# Designing a minibinder for CheD

The target is the probable chemoreceptor glutamine deamidase CheD from Rhodobacterales.

Target sequence: MTHLRSRSGNVTHVMQGQLYISQTPGESLTCILGSCVAACVHDPALRIGGMNHFLLPGRDPHDTGSVRYGARSMEALIDALLHKGADRQRLNVWLFGGANVLGTQTGIGAANSAFAVDFTRAQGLTLRGSDLGGTRGRRVHFTPATGDPRVDYMQSDGIDDPIAGPLGAPGVELF

Starting binder: MSLKDYLKAFKKVVDLAKEGKISIDEAFKRFKEIYKEGIFEFEDDEDNQLLIYNSYKEVVQYFQ

Predicted starting complex, target first:
Amino acid sequence: MTHLRSRSGNVTHVMQGQLYISQTPGESLTCILGSCVAACVHDPALRIGGMNHFLLPGRDPHDTGSVRYGARSMEALIDALLHKGADRQRLNVWLFGGANVLGTQTGIGAANSAFAVDFTRAQGLTLRGSDLGGTRGRRVHFTPATGDPRVDYMQSDGIDDPIAGPLGAPGVELF
Amino acid sequence: MSLKDYLKAFKKVVDLAKEGKISIDEAFKRFKEIYKEGIFEFEDDEDNQLLIYNSYKEVVQYFQ
């Protein structure tokens, strides 16, 4: 797998199990999502944000630790922002991914989606938008300093089109 | 082979393993083969390589 640095600027690809934060104007984060979920988080007062990319371990009947894996990823992202002076009460969260791109009955994408929403709510964080589920892969692009997430769907043969949500916060599509 | 063909190949192996028509060890072998072929096929398409990689991780994780 080659280095994914964009030739068009300061773009960093967030791989599974990674997270990055940034306060640098013009810097952006990107990821490719199938059944995994990415959270984009932004403090508008400090103009700082970040992105993670997590994959729940195991299968549903045998996975007793799936919430802990994603929980650690979310906690690490939030903690990194708080250490830079962000305020938990100002954070805006967007959630993306959780698709069933394989058409299987593994349930991993649905489990990731449900976990991410439940965790965000349980932590008292503001969920500004989400684009979860469906059958197509996603490319997410997020500018941490401005809090501007965008999503593009990867090409499929059109067997199952993703359900697009109603329009919501600027730069984010809602279910 | 298109991206969709590789995704369908993963699904077929998942289905065979769930139906008991192949062993879990055989399924892991086939998942690895599909992954390697997809990475080679899309050597100049990083987005497709990453989706193939993510899909491989998903099916392996399902059977662990």
């Amino acid at each position: 797998m080659t280095h994914l640095r964009s030739r068009s600027g300061n773009v960093t690809h967030v791989m599974q199990g990674q997270l990055y934060i940034s306060q640098t104007p013009g810097e952006s984060l990107t990821c490719i999502l199938g059944s995994c979920v990415a959270a984009c988080v932004h403090d508008p007062a400090l103009r700082i944000g970040g992105m993670n990319h997590f994959l729940l371990p195991g299968r549903d009947p045998h996975d007793t630790g799936s919430v802990r894996y994603g929980a650690r990823s979310m906690e690490a992202l939030i903690d990194a922002l708080l250490h830079k002076g962000a305020d938990r009460q100002r954070l805006n969260v967007w959630l993306f991914g959780g698709a069933n791109v394989l058409g299987t009955q593994t349930g991993i994408g649905a489990a990731n989606s449900a976990f991410a929403v439940d965790f965000t709510r349980a932590q008292g964080l503001t969920l500004r938008g989400s684009d979860l589920g469906g059958t197509r892969g996603r490319r997410v692009h997020f500018t941490p300093a401005t809090g501007d997430p965008r999503v593009d769907y990867m090409q499929s043969d059109g067997i199952d089109d993703p359900i697009a949500g109603p329009l919501g916060a600027p730069g984010v599509e809602l279910f | 082979m298109s991206l969709k063909d590789y995704l369908k190949a993963f699904k077929k192996v998942v289905d065979l393993a769930k139906e008991g028509k192949i062993s879990i060890d055989e399924a892991f072998k086939r998942f690895k083969e599909i992954y390697k072929e997809g990475i080679f096929e899309f050597e100049d398409d990083e987005d497709n390589q990453l989706l193939i990689y993510n899909s491989y991780k998903e099916v392996v994780q399902y059977f662990q």

All structures and binding effects here are computed predictions, not experimental measurements.

## 1. K4I/E46W

Q: In the starting binder, our first template, K4 (helix 1) touches target D157 and I159, and E46 (helix 3) touches target L4. Is K4I/E46W likely to reinforce the interaction?

A: No, it is predicted to be severely undermined. No reliable pose emerges, so contacts cannot explain the loss.

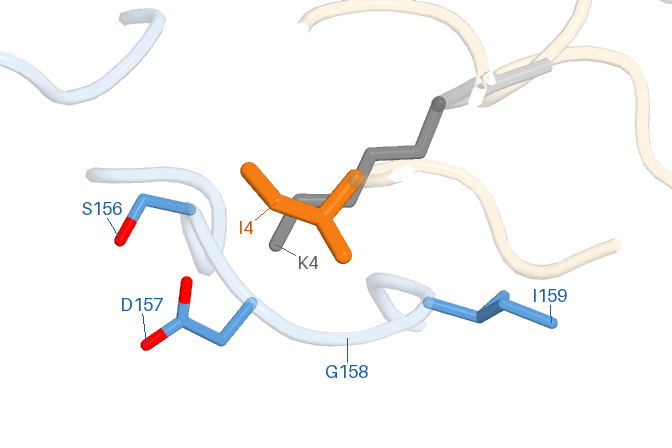
K4I near target D157 and I159, with the old side chain gray, the new one orange and target residues blue. In every panel, a dashed line is a polar contact in that particular model; only those that persist from model to model count as bonds in the text.

## 2. L51F/Q61N

Q: On binder helix 3, L51 rests against target I32 and M154, and Q61 against target L55 and L56. Does L51F/Q61N tighten or loosen binding?

A: Predicted binding loosens, and the binder's placement becomes uncertain. Phenylalanine may crowd its site, or the shorter asparagine may fall short of the leucines.

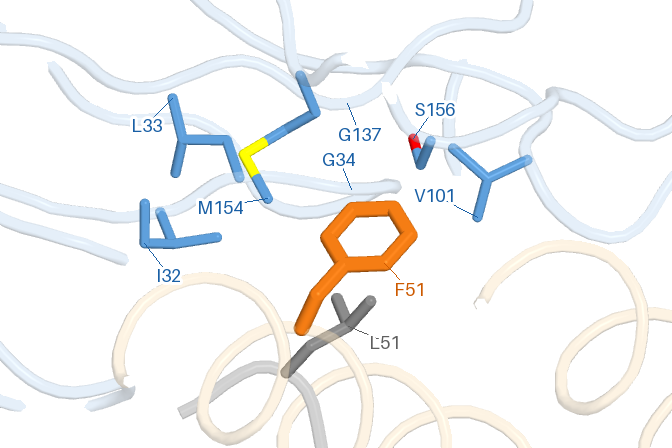
L51F near target I32 and M154.

## 3. E46M/K57N

Q: On binder helix 3, E46 touches target L4, while K57 grazes target Q16. What is your verdict on E46M/K57N: tighter, looser or the same?

A: Much tighter, as modelled, and this variant becomes the template. The pose shifts: M46 lies against target H13, N57 hydrogen-bonds to target Q16, and binder K4 leaves target D157. Flexible nonpolar packing and the new hydrogen bond may both help.

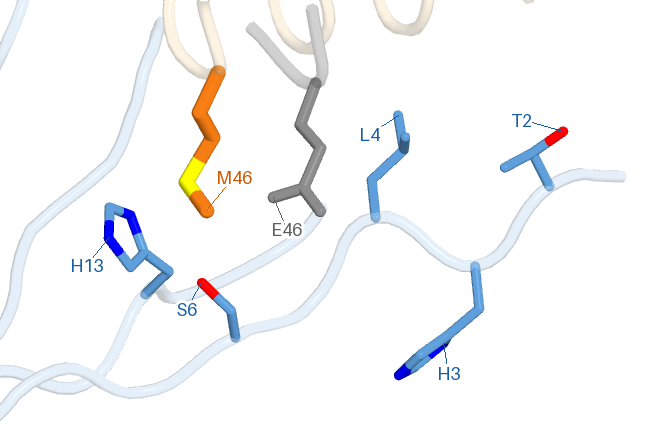
E46M near target L4 and H13.

## 4. K12E/V14A

Q: On binder helix 1, K12 has no lasting target contact, and V14 touches target T104. Is binding gained or reduced with K12E/V14A?

A: Predicted binding is greatly reduced. Neither new residue holds a contact, the pose shifts, and binder E58 loses its hydrogen bond to target S35. Alanine is probably too short, though the charge reversal may also matter.

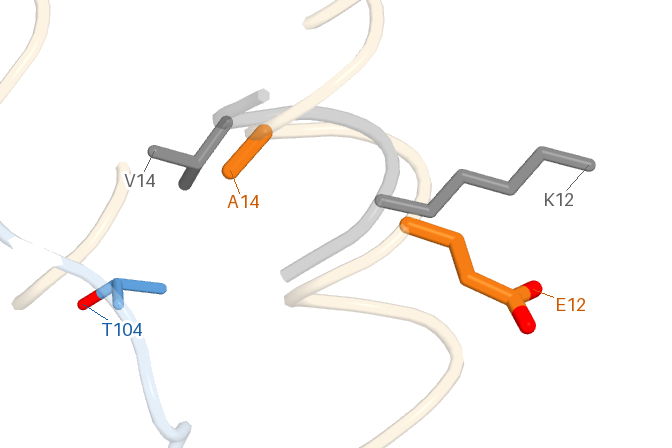
K12E/V14A with target T104.

## 5. L7F/M46H

Q: Binder L7 (helix 1) meets target V101 and L102, and M46 meets target H13. Which way does L7F/M46H shift affinity?

A: Sharply downward, by prediction. F7 keeps both partners and adds target I159, and binder K4 regains target D157, but H46 has no stable partner. Losing methionine's packing may outweigh the additions.

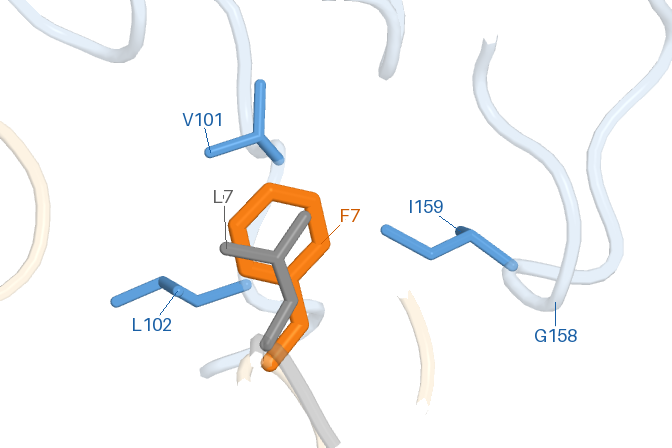
L7F near target V101, L102 and I159.

## 6. M46V/L50F

Q: Binder M46 touches target H13, and L50, a turn along, touches target M15 and I32. Does the M46V/L50F variant hold on more tightly?

A: Seemingly not; its modelled grip loosens. In a shifted pose, F50 adds target L4 and H13, and binder E58 reaches target L102, but V46 disengages. Valine may lack the reach, and its branching suits helices poorly.

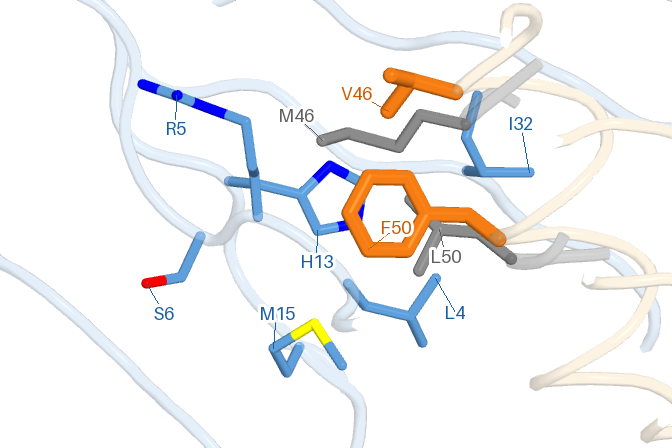
M46V/L50F near target H13, M15 and I32.

## 7. D47I/L51F

Q: Binder D47 (helix 3) touches target I32 and forms a salt bridge with target R139; L51 touches target I32 and M154. Is D47I/L51F likely to reinforce the interaction?

A: No, it is predicted to be badly undermined, with no dependable pose. Isoleucine cannot form the salt bridge, and phenylalanine may again be too bulky.

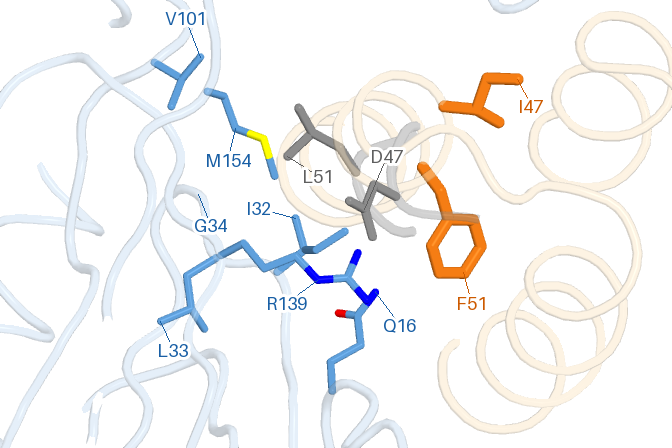
D47I/L51F near target I32, R139 and M154.

## 8. D47G/E58L

Q: Binder D47 pairs with target R139, and E58, on the same helix, hydrogen-bonds to target S35 and T106. Does D47G/E58L tighten or loosen binding?

A: Computed binding loosens greatly, and no clear arrangement emerges. Both polar anchors are presumably lost, and glycine may also destabilize the helix.

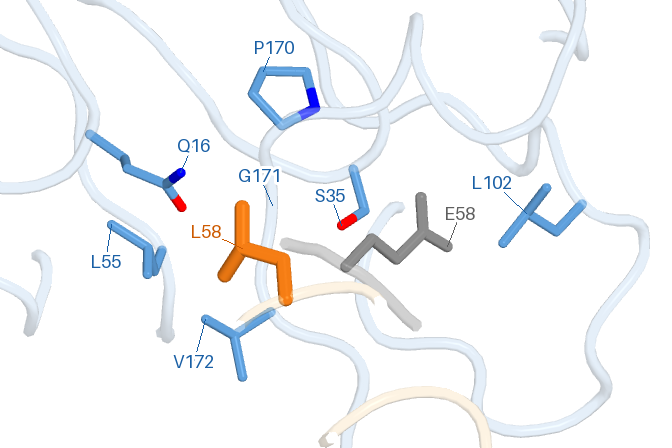
E58L near target S35, L55 and L102.

## 9. S55H/Q61M

Q: Binder S55 (helix 3) sits against target L102, and Q61 against target L55 and L56. Is binding with S55H/Q61M tighter, looser or the same?

A: Far looser in the prediction, which cannot place the binder reliably. Histidine may not fit serine's small space, though methionine could share the blame.

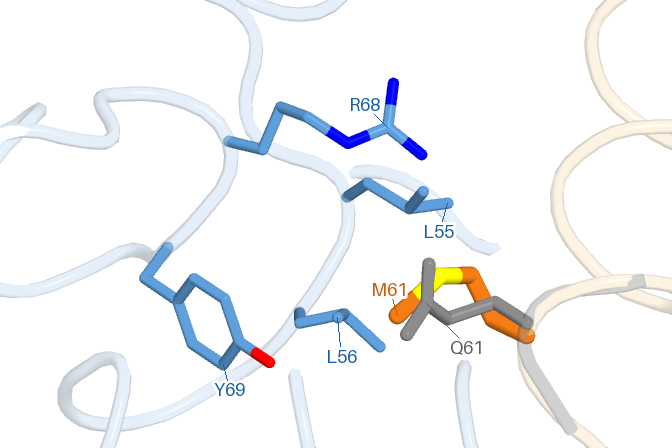
Q61M laid onto the template's pose, near target L55 and L56.

## 10. N48L/Q49R

Q: On binder helix 3, N48 brushes target M154, and Q49 has no regular partner. Is binding gained or reduced with N48L/Q49R?

A: It is predicted to be strongly reduced. L48 still only brushes target M154, R49 stays free, and binder D47 gains packing against target R139. These contacts do not explain the drop.

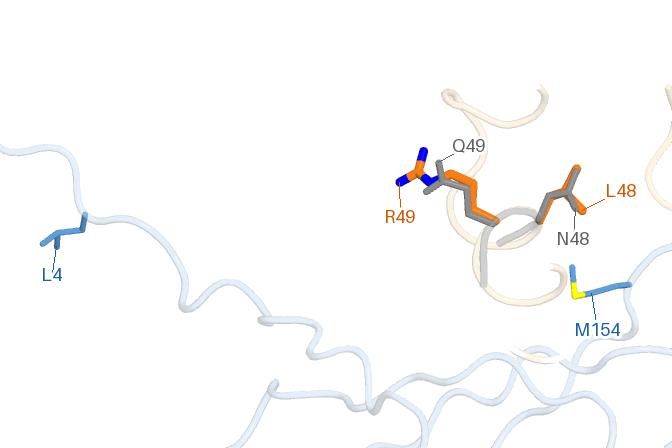
N48L/Q49R with target L4 and M154.

## 11. D47R/N57S

Q: Binder D47 pairs with target R139, and N57 hydrogen-bonds to target Q16. In which direction does D47R/N57S move affinity?

A: Downward; predicted affinity drops steeply, and the pose is unresolved. Arginine probably replaces attraction to target R139 with repulsion.

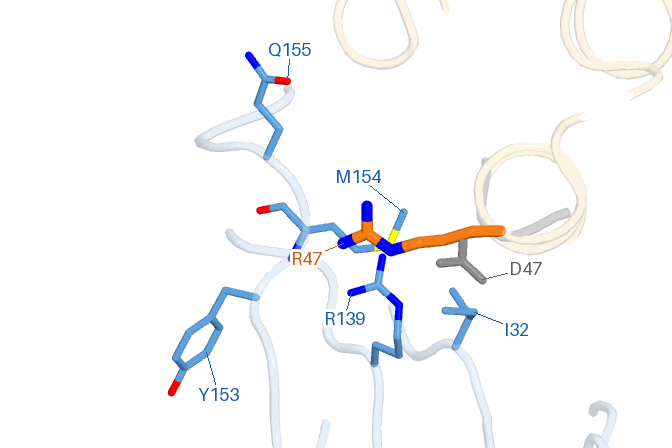
D47R laid onto the template's pose, near target I32 and R139.

## 12. D47R/E58L

Q: Binder D47 engages target I32 and R139, while E58 bonds to target S35 and T106. Does the D47R/E58L variant hold on more tightly?

A: Seemingly not; its computed grip is far weaker, with no trustworthy pose. Like charges may clash at target R139, and leucine's side chain cannot accept hydrogen bonds.

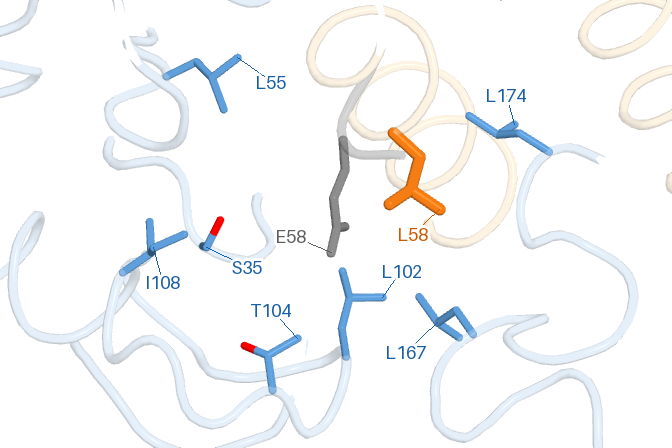
E58L near target S35, L102 and I108.

## 13. V14L/D47L

Q: Binder V14 touches target T104, and D47 meets target I32 and R139. Is V14L/D47L likely to reinforce the interaction?

A: No, it is expected to be heavily undermined, and the binder's position is unclear. Leucine resembles aspartate in shape, which suggests that charge matters at 47, although extra bulk at 14 may also hurt.

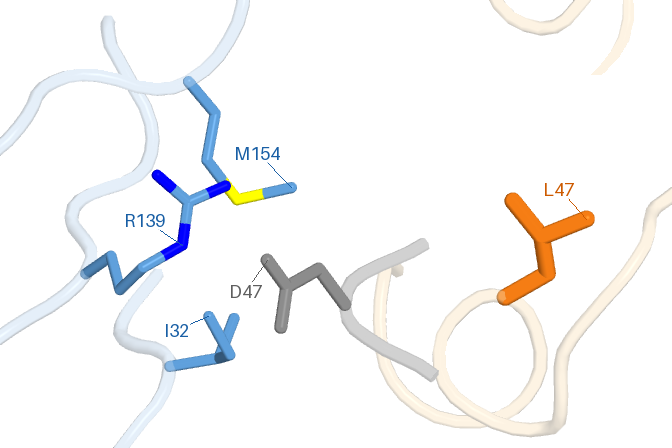
D47L laid onto the template's pose, near target I32 and R139.

## 14. L7G/L50I

Q: Binder L7 lies against target V101 and L102, and L50 against target M15 and I32. With L7G/L50I, is binding tightened or loosened?

A: Greatly loosened, by prediction, with no convincing pose. Glycine removes a hydrophobic side chain, and isoleucine's different branching may fit less well.

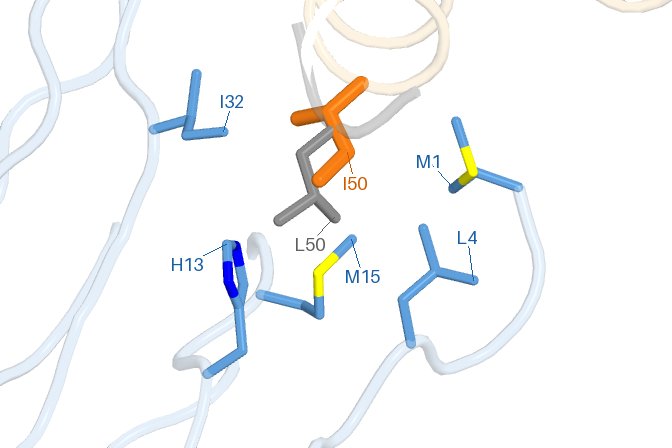
L50I near target H13, M15 and I32.

## 15. N48I/Q61M

Q: Binder N48 grazes target M154, and Q61 rests on target L55 and L56. What is your verdict on N48I/Q61M: tighter, looser or the same?

A: Much looser, as modelled. I48 still grazes target M154, while M61 only skims the two leucines. Weaker packing there may contribute, as may leaving a greasy side chain with little to touch at 48.

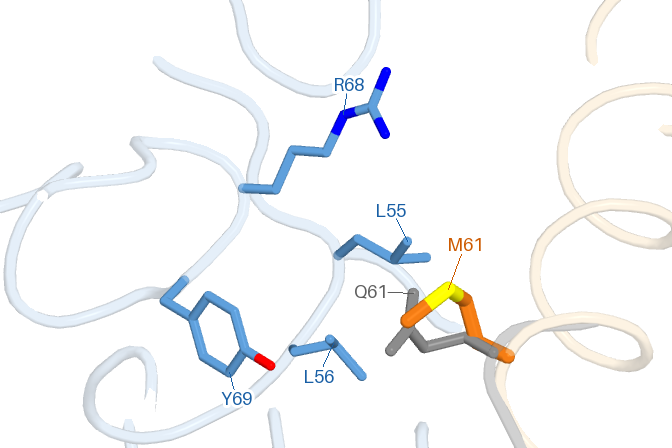
Q61M near target L55 and L56.

## 16. F10I/D47W

Q: Binder F10 (helix 1) touches target L102, and D47 meets target I32 and R139. Is binding gained or reduced with F10I/D47W?

A: Computed binding is sharply reduced, and the placement is unreliable. Tryptophan trades the charge for bulk, and isoleucine may cover target L102 less well.

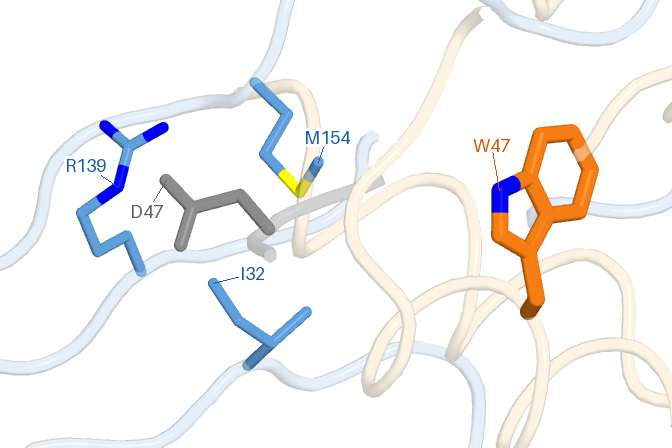
D47W laid onto the template's pose, near target I32 and R139.

## 17. N54D/N57S

Q: Binder N54 (helix 3) hydrogen-bonds to target Q16 and the backbone of target I32; binder N57 also bonds to that glutamine. Which way does N54D/N57S shift affinity?

A: Upward; predicted affinity rises, and this variant becomes the template. D54 hydrogen-bonds to the backbone of target G34, S35 and C36, while S57 keeps the bond to target Q16 and touches target L55. Binder Y53 now meets target Q16, and E58 gains packing against target S35 and T106 but loses its bond to the serine.

Backbone NH groups suit a carboxylate, so aspartate plausibly fits this loop better, although neither edit is tested alone.

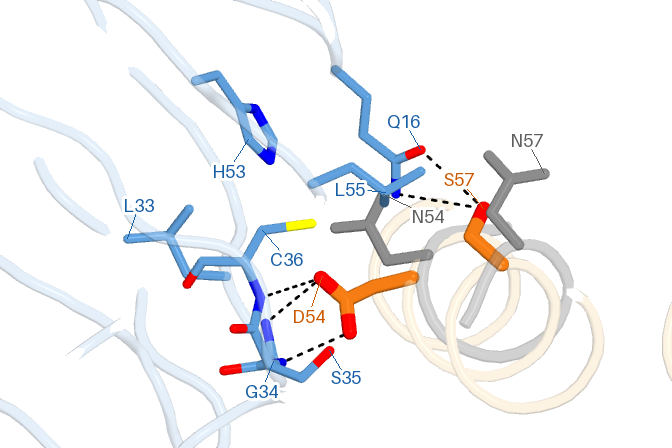
N54D/N57S near target Q16, G34, S35, C36 and L55.

## What CheD wants from a binder

The best design carries E46M/N54D/K57S and is predicted to bind far better than the start, with a confidently modelled interface.

Final binder: MSLKDYLKAFKKVVDLAKEGKISIDEAFKRFKEIYKEGIFEFEDDMDNQLLIYDSYSEVVQYFQ

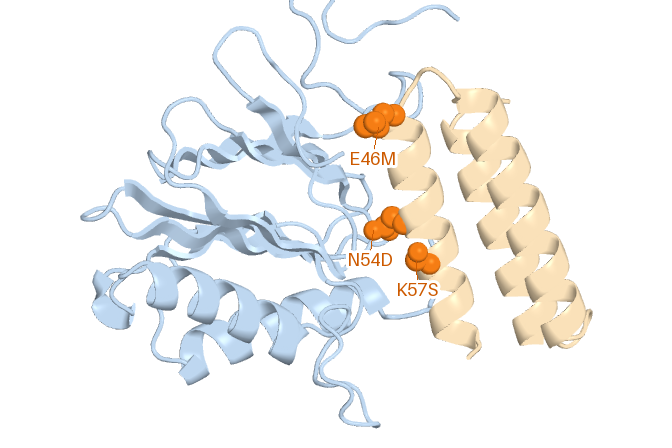
The final complex, with the target pale blue, the binder pale orange and side chains that differ from the start as orange spheres.

The predictions favor polar anchors along binder helix 3: aspartate at 47 for target R139, aspartate at 54 for the target's G34–C36 backbone, a small hydrogen-bonding residue at 57 for target Q16, and glutamate at 58 for target T106.

Around these, they favor methionine at 46 against target H13, leucines at 50 and 51 over target M15, I32 and M154, and glutamine at 61 against target L56. Hydrophobic L7, F10 and V14 on binder helix 1, helped by K11 and the small S55 of helix 3, cover the target's V101–T104 loop.

Above all, the predictions argue against replacing binder D47, since every variant that does so fares far worse. They also disfavor aromatic bulk at 7, 50, 51 and 55, trimming 7 or 14, and greasy residues at 48, 58 and 61. Because the edits come in pairs, each of these preferences remains an inference.